Researcher: A loop glutamine, two residues before an arginine on a strand, marks this site on the transcriptional regulator MraZ. The target sequence is: MFLGTYTPKLDDKGRLTLPAKFRDELTGGLVVTKGQDHSLAVYPKEEFAARARKAAAVSRTSPEARAFIRNLAASADEQRPDAQGRITLSVGHRSYAGLTRECVVIGSVDFLEIWDAQAWATYQEETEAAFAAAEDDVLDGFL

The binder is an antibody Fv that starts as: VH: QITLKESGPTLVKPTQTLTLTCTFSGFSFEDEDVEISWIRQPPGKALEWLASINSDDKKRYNPSLKSRLTVTKDTSKNQVVLTMTNMDPVDTATYYCARMGYESENYWGQGTLVTVSS VL: DIQMTQSPSSLSTSVGDRVTITCRASQDIRDSLAWYQQKPGKAPKLLIYDADDLYSGVASRFSGSGSGTDFTFTISSLQPEDVATYFCQQYRDYSLTFGQGTKLEIK

Computed backbone of the complex, before any changes:
């Protein structure tokens, strides 16, 4: 389970050190792909496979769902962290997420997200009021 | 100033258990994301990694030796302890503790020679 | 485990010569490779990390190259103080492994 916020730095070769608390679940393999809101998503390999199978079953009759899944899978990069816990982000992934040297990694329960630090700060400012005022029906599945 | 120093017996008899202590200064498991490794070198042979422990108490062991090795830490004393059971003359080596950073923070102790003989 | 194979096992050459040592990994380690220098009775000293990056305080005559499985370490102009044994080491996996070393001597 991935929780919390961390502020790693991206090096000039596109490498990023994963938070130490997240590494055990990722040493067997992970998938980096495009995430929502111009972030990157990092899944444990088995979690990505399970989501992909589920999505494939749902998308049989929807051209829009098929197109989404094809783009998600086409951007997926399977890798393992090195002994220092680093992964390498492709030029395409870094461009998609607008990553600079200052990054933010957040836990999203079953996966983690990589954001540019400035973009994350902006996202939080724009969404914090809605979170604080969220109606119970938005939270029903969580609470 | 960062230092690491290995301490423990220099002579061990076959079948005995070896306990080595790495004492370090200039950094702390509490203040940083630290990983300390034990590495040995038999005379005239290649280095062999034994075990590692990090600030989150995650432990890794060389698979070929895992049944014989235990690594623990004492954060308040800045110490890491290696225990290796059932020593044999082939285990004669210089034993190092090291902070195995690569971009920065690569520091090794001076090593301690442990001889295993009757 | 990822096996690291170095070549040559020993090398004797003259001051000022270019020295080349190679290291092969048994599987793809990307650029997670380090080169060390070890003098007799001393702990190893890190020279090169990430295959081609110079560790702080290391002389510029030392360099590294390669990625994947094949790596090269170079001393551009051998100096007397460079007499040592040199090792590669992979850190692609947590189970760290080292090359057997190359003993470098001066004729």
């Amino acid at each position: 389970m991935f929780l919390g916020t961390y502020t790693p730095k991206l090096d000039d070769k596109g490498r990023l050190t994963l938070p130490a608390k997240f590494r055990d679940e990722l040493t067997g393999g992970l998938v980096v792909t495009k995430g929502q809101d111009h972030s990157l998503a990092v899944y444990p390999k088995e979690e990505f496979a399970a989501r992909a199978r589920k999505a494939a079953a749902v998308s049989r009759t929807s051209p829009e769902a098929r197109a989404f899944i094809r783009n998600l899978a086409a951007s997926a990069d399977e890798q393992r962290p090195d002994a220092q816990g680093r992964i390498t982000l492709s030029v395409g992934h870094r461009s998609y997420a607008g990553l600079t040297r200052e990054c933010v990694v957040i836990g999203s329960v079953d996966f983690l997200e990589i954001w540019d630090a400035q973009a994350w700060a902006t996202y939080q400012e724009e969404t914090e009021a809605a979170f604080a005022a969220a109606e119970d029906d938005v939270l029903d599945g969580f609470l | 100033q960062i230092t690491l120093k290995e301490s423990g017996p220099t002579l061990v008899k076959p079948t005995q258990t070896l306990t080595l202590t790495c004492t370090f200064s200039g950094f702390s498991f509490e203040d940083e994301d630290v990983e300390i490794s034990w590495i040995r070198q038999p005379p005239g042979k290649a280095l062999e990694w034994l075990a590692s422990i990090n600030s989150d108490d995650k432990k890794r062991y060389n698979p070929s030796l895992k049944s014989r090795l235990t690594v623990t830490k004492d954060t308040s004393k800045n110490q890491v302890v290696l225990t290796m059971t059932n020593m044999d003359p082939v285990d004669t080596a210089t034993y190092y503790c090291a902070r195995m950073g690569y971009e920065s923070e690569n520091y090794w102790g001076q090593g301690t020679l442990v001889t295993v003989s009757s | 485990d990822i096996q690291m194979t170095q070549s040559p096992s020993s090398l004797s050459t003259s001051v000022g010569d270019r020295v080349t040592i190679t290291c092969r990994a048994s599987q793809d380690i990307r650029d997670s490779l380090a080169w060390y220098q070890q003098k007799p009775g001393k702990a190893p000293k890190l020279l090169i990390y990430d295959a081609d990056d110079l560790y702080s305080g290391v002389a510029s005559r030392f360099s590294g190259s390669g990625s994947g499985t094949d790596f090269t370490f170079t001393i551009s102009s051998l100096q007397p103080e460079d007499v040592a044994t040199y090792f590669c080491q992979q850190y692609r996996d947590y189970s760290l492994t080292f090359g057997q070393g190359t003993k470098l001597e001066i004729k």

How do they meet?

Modeller: Every structure and outcome here is computed, and nothing comes from a binding measurement. Numbering runs sequentially along each chain. Light-chain Asp31, Asp50, Asp52 and Asp53 form salt bridges with a basic patch of target Lys13, Arg15 and Arg86. Light-chain Tyr91 shares a backbone hydrogen bond with target Ala83, and heavy-chain Tyr102 rests against that glutamine, Gln84. Heavy-chain CDR-H2 pairs charges with target Lys21 and Asp24. Each step is compared with the template, the best design so far.

Researcher: What comes of heavy-chain M100L together with light-chain R30K?

Modeller: The pair is predicted to boost binding, and both enter the template. In CDR-H3, methionine has no lasting target contact, while leucine grazes target Gln84. In CDR-L1, lysine gives up arginine's packing and hydrogen bond with target Gln79. Light-chain Ser32 also loses its hydrogen bond to target Asp82. These contacts don't explain the gain, and neither replacement can be credited alone.

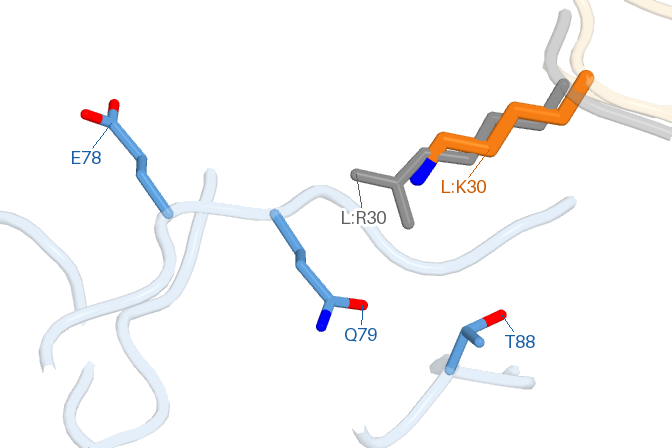
Light-chain R30K is shown with the old side chain gray, the new one orange, and target Glu78, Gln79 and Thr88 blue. Each close-up shows one of several predicted models, with close polar atoms joined by dashes; the text counts only contacts that most of the models share.

Researcher: And heavy-chain K58H, in CDR-H2?

Modeller: Predicted binding diminishes, so the template stays. Lysine lies against target Asp24, on a helix, whereas the histidine variant has no reliable placement. Losing that contact may cost something in this template, but there are no new contacts to judge by.

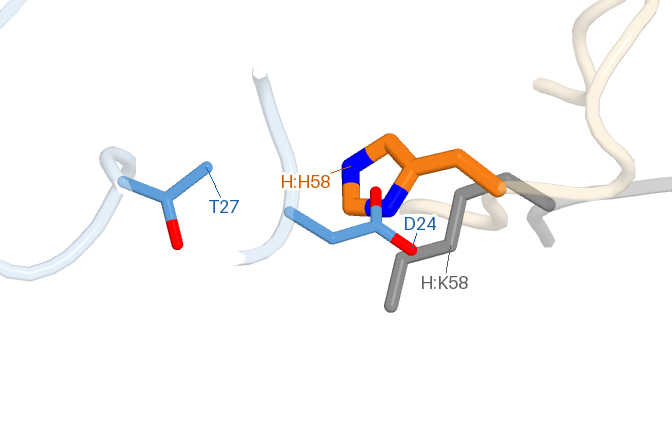
Heavy-chain K58H appears beside target Asp24 and Thr27.

Researcher: How about heavy-chain D56S with heavy-chain Y102E?

Modeller: Together they are predicted to diminish binding, and neither is kept. In the template, the CDR-H2 aspartate only skims target Ala20 and Lys21, while the CDR-H3 tyrosine presses against target Gln84. The variant's binding arrangement is uncertain. Trading a packed ring for a charge could be costly, though this step cannot separate the two replacements.

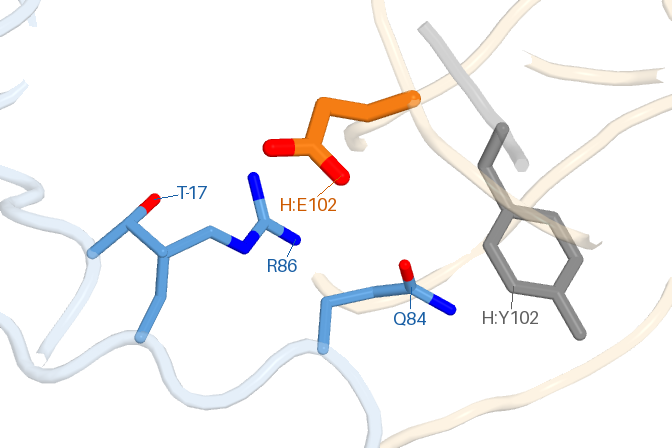
Heavy-chain Y102E is drawn with target Thr17, Gln84 and Arg86.

Researcher: What does light-chain D31L do in CDR-L1?

Modeller: It is predicted to diminish binding and is dropped. Aspartate forms salt bridges with target Lys13 and Arg15; leucine merely leans on that lysine. Elsewhere, light-chain Ser32 hydrogen-bonds to target Asp82, light-chain Asp50 gains a backbone hydrogen bond with target Lys13, and light-chain Tyr91 meets target Gln84. Those additions apparently fail to repay the lost charge pairing.

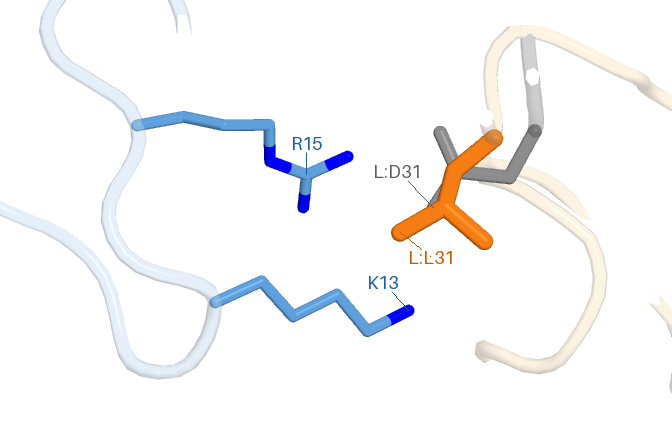
Light-chain D31L is shown near target Lys13 and Arg15.

Researcher: And heavy-chain D33N, in CDR-H1?

Modeller: Modelled binding is essentially unchanged, so aspartate stays. It brushes target Ala20, and the similarly sized but neutral asparagine brushes target Ala20 and Arg23. The hydrogen bond from light-chain Ser32 to target Asp82 also appears. The charge seems to matter little at so light a contact.

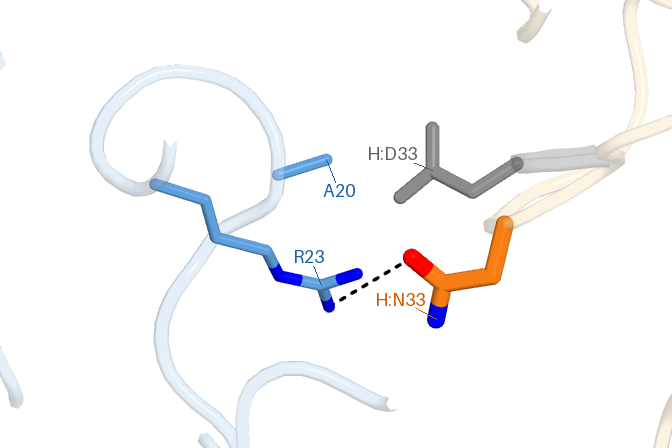
Heavy-chain D33N appears with target Ala20 and Arg23.

Researcher: What happens with light-chain Y91D, in CDR-L3?

Modeller: Predicted binding diminishes sharply, and the template keeps tyrosine. Its hydrogen bond with target Ala83 runs from backbone to backbone, so aspartate could in principle make it too, yet the variant has no dependable pose. The ring may help hold the binder's loop where that bond can form.

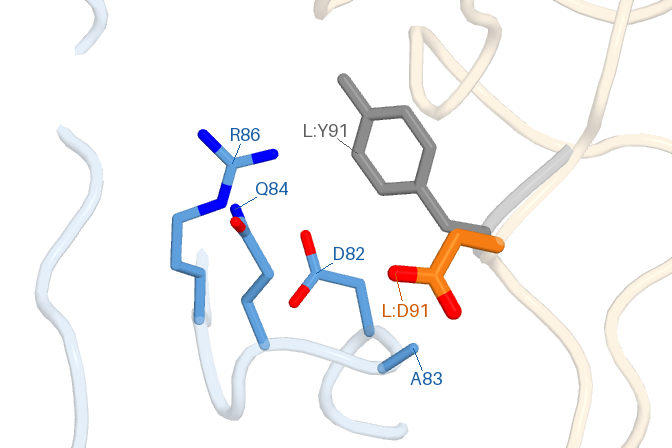
Light-chain Y91D is laid onto the template's pose, with target Asp82, Ala83, Gln84 and Arg86.

Researcher: How does heavy-chain D56Y fare?

Modeller: This replacement is predicted to boost binding and joins the template. Where aspartate hardly reaches target Ala20 and Lys21, tyrosine packs against both. A broad ring plausibly suits the alanine's methyl group and the hydrocarbon stretch of the lysine, since even a charged residue offers nonpolar surface.

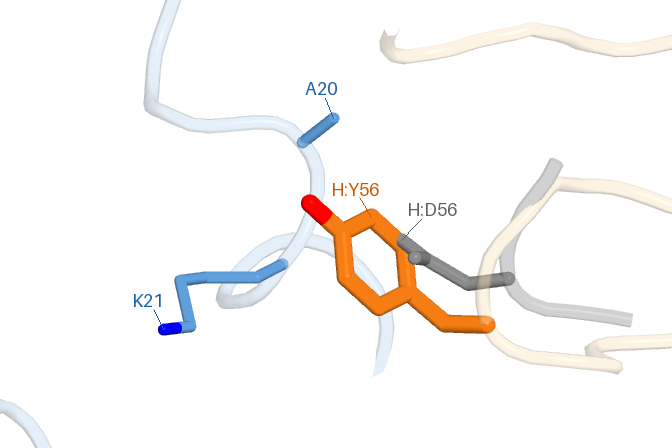
Heavy-chain D56Y is drawn beside target Ala20 and Lys21.

Researcher: And heavy-chain Y102I?

Modeller: A boost in binding is predicted, so isoleucine is carried forward. Both side chains sit against target Gln84, but with isoleucine, heavy-chain Leu100 gains a backbone hydrogen bond to that glutamine. The smaller nonpolar side chain may let CDR-H3 settle more favorably while preserving the packing.

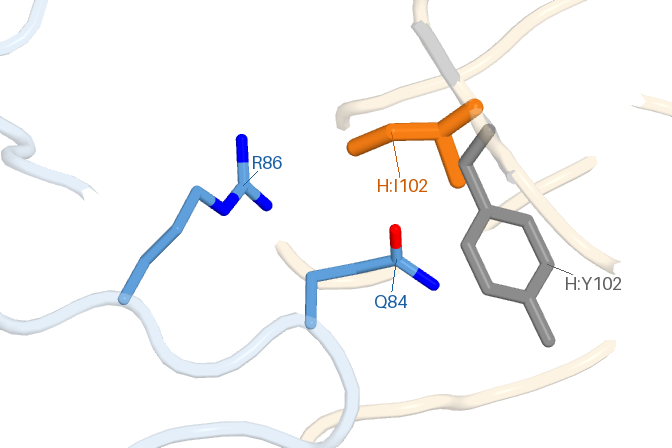
Heavy-chain Y102I is shown with target Gln84 and Arg86.

Researcher: What about light-chain D53Y, in CDR-L2?

Modeller: Predicted binding holds about level, and the template stays. Aspartate by now only grazes target Lys13 and Arg15. Tyrosine lies along that lysine and hydrogen-bonds to target Asp12, while light-chain Ser32 bonds to target Asp82 and light-chain Arg92 packs against target Arg80. The added contacts bring no clear benefit, and the structure doesn't reveal why.

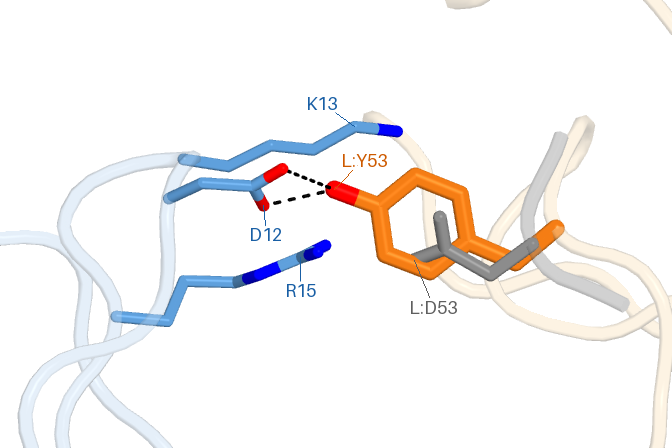
Light-chain D53Y appears near target Asp12, Lys13 and Arg15.

Researcher: What does heavy-chain K58H do on the present template?

Modeller: Here it is predicted to boost binding, and it is kept. Lysine has packing and a salt bridge with target Asp24; histidine gives up the bridge but fits against both target Lys21 and Asp24. Light-chain Tyr94 gains contact with target Arg23. Light-chain Asp50 sheds a close approach to the like-charged target Asp11, along with its backbone hydrogen bond to target Lys13.

The same replacement diminishes predicted binding on the earlier template, so its effect depends on heavy-chain D56Y, Y102I or both. Perhaps heavy-chain Tyr56, which also contacts target Lys21, helps seat the histidine.

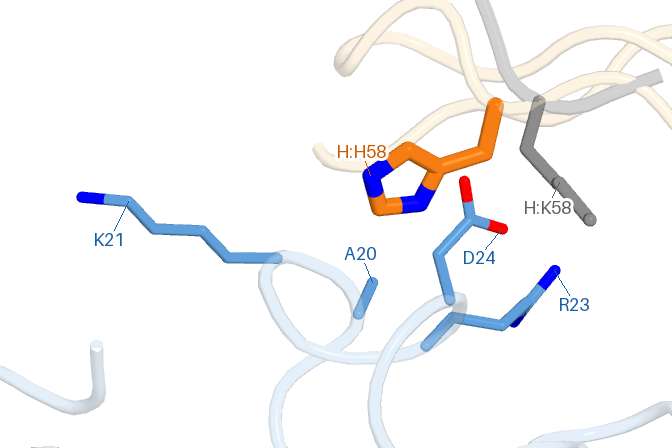
Heavy-chain K58H is drawn with target Ala20, Lys21, Arg23 and Asp24.

Researcher: And light-chain Y91V?

Modeller: Binding is predicted to diminish greatly, so tyrosine remains. In this template it both bonds to the backbone of target Ala83 and rests on target Gln84. The valine variant cannot be placed with confidence. Taken with the aspartate result, this suggests that the position needs the ring's size or shape, and that being nonpolar is not enough.

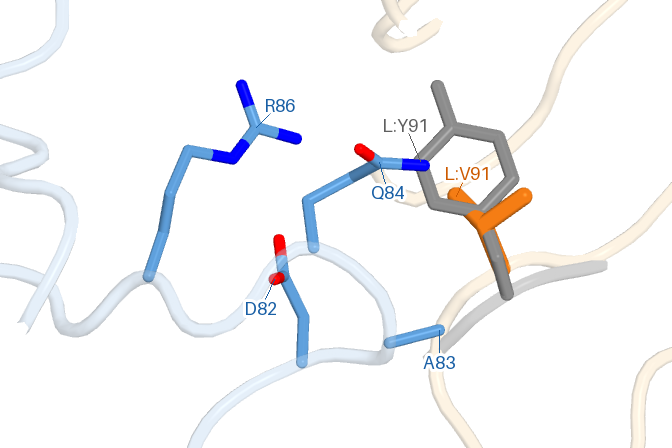
Light-chain Y91V is shown beside target Asp82, Ala83, Gln84 and Arg86.

Researcher: How does heavy-chain I102E turn out?

Modeller: It strongly diminishes predicted binding and is set aside. Isoleucine packs against target Gln84, while glutamate leaves the complex without a trustworthy arrangement. Despite target Arg86 nearby, a carboxylate may lose more by shedding water than it recovers here. That makes heavy-chain Y102E a plausible contributor to the earlier paired loss.

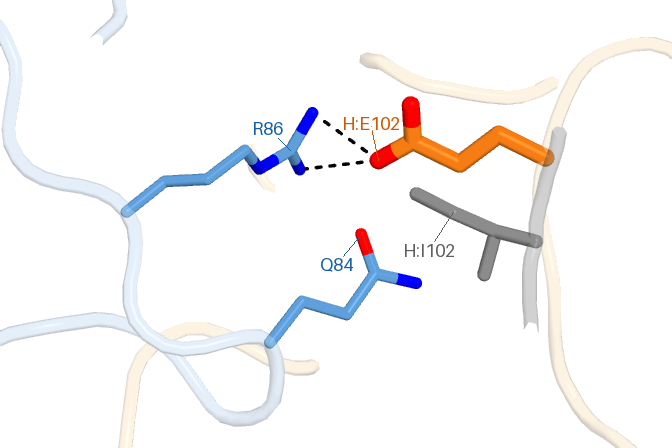
Heavy-chain I102E appears with target Gln84 and Arg86.

Researcher: What about heavy-chain H58K with light-chain Y94I?

Modeller: The combination is predicted to diminish binding, and neither is adopted. Lysine regains the salt bridge with target Asp24 but lacks histidine's contact with target Lys21. In CDR-L3, tyrosine spans target Arg23, Thr27, Asp82 and Ala83, whereas isoleucine only just reaches the threonine and alanine. Undoing the favorable histidine replacement probably contributes, and the lost ring may too, but its share isn't isolated.

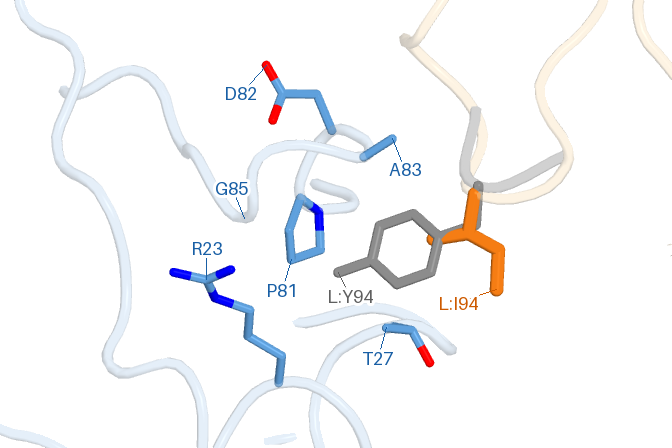
Light-chain Y94I is drawn among target residues including Arg23, Thr27, Asp82 and Ala83.

Researcher: And light-chain S32N, in CDR-L1?

Modeller: Little change in binding is predicted, so serine stays. It makes slight contact with target Asp82 and Arg86, and the longer asparagine hydrogen-bonds to that aspartate. Heavy-chain Arg60 also gains a hydrogen bond to target Thr27. However, light-chain Tyr91 loses its packing with target Gln84, as does light-chain Tyr94 with target Arg23 and Asp82. The gains and losses may cancel.

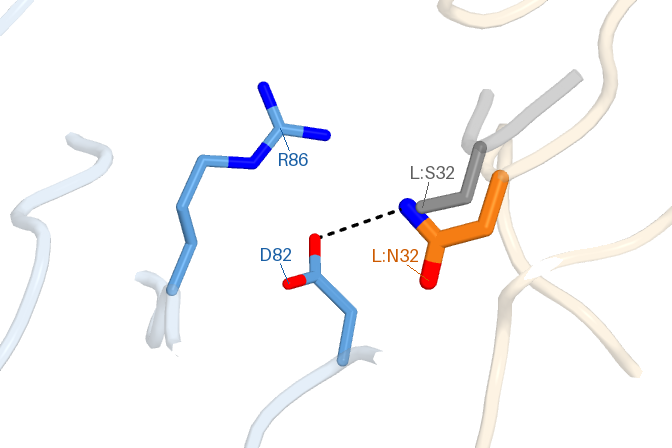
Light-chain S32N is shown near target Asp82 and Arg86.

Researcher: What comes of heavy-chain I102G?

Modeller: Predicted binding diminishes steeply, and isoleucine is retained. Glycine has no side chain to set against target Gln84, and the variant's position on the target is unresolved. Lost packing and a more flexible CDR-H3 are both plausible causes.

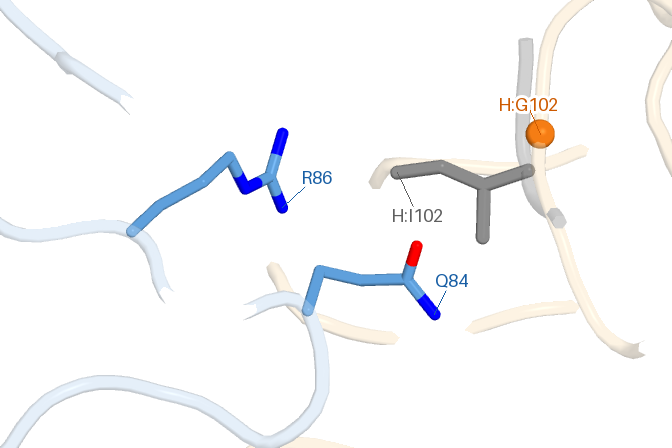
Heavy-chain I102G is laid onto the template's pose, with target Gln84 and Arg86.

Researcher: Which design ranks best overall?

Modeller: The one carrying heavy-chain D56Y, K58H, M100L and Y102I with light-chain R30K. Together they are predicted to boost binding greatly over the start, with a confidently modelled interface. Its sequence is: VH: QITLKESGPTLVKPTQTLTLTCTFSGFSFEDEDVEISWIRQPPGKALEWLASINSYDHKRYNPSLKSRLTVTKDTSKNQVVLTMTNMDPVDTATYYCARLGIESENYWGQGTLVTVSS VL: DIQMTQSPSSLSTSVGDRVTITCRASQDIKDSLAWYQQKPGKAPKLLIYDADDLYSGVASRFSGSGSGTDFTFTISSLQPEDVATYFCQQYRDYSLTFGQGTKLEIK

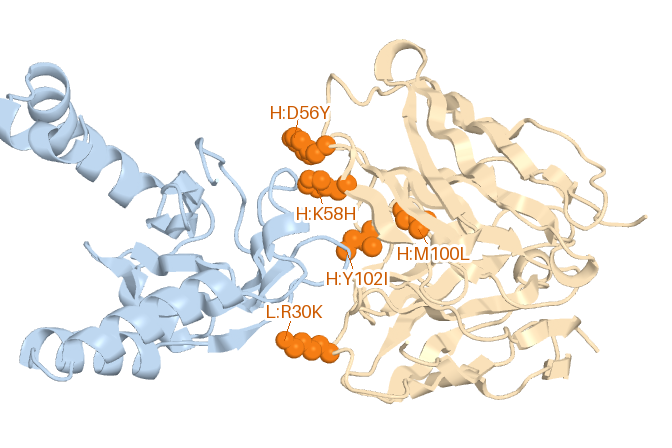
The whole final complex shows the target pale blue, the binder pale orange, and the side chains that differ from the start as orange spheres.

Researcher: So what does this target want from a binder?

Modeller: The predictions favor close packing and backbone hydrogen bonds around target Ala83 and Gln84. That means tyrosine at light-chain 91 and a medium-sized nonpolar side chain, isoleucine, at heavy-chain 102, with heavy-chain Leu100 adding a backbone bond. Light-chain Tyr94 links that target loop to the helix and seems worth keeping. Against target Ala20, Lys21 and Asp24, they favor rings: tyrosine at heavy-chain 56 and histidine at heavy-chain 58, the latter helping only in the template with heavy-chain Tyr56 and Ile102. For the basic patch of target Lys13, Arg15 and Arg86, they favor acidic partners, with direct support for light-chain Asp31 and modelled salt bridges for light-chain Asp50 and Asp52.

They argue against aspartate or valine at light-chain 91, glutamate or glycine at heavy-chain 102, and leucine at light-chain 31. They also give little reason to add a hydrogen bond at the expense of existing aromatic packing.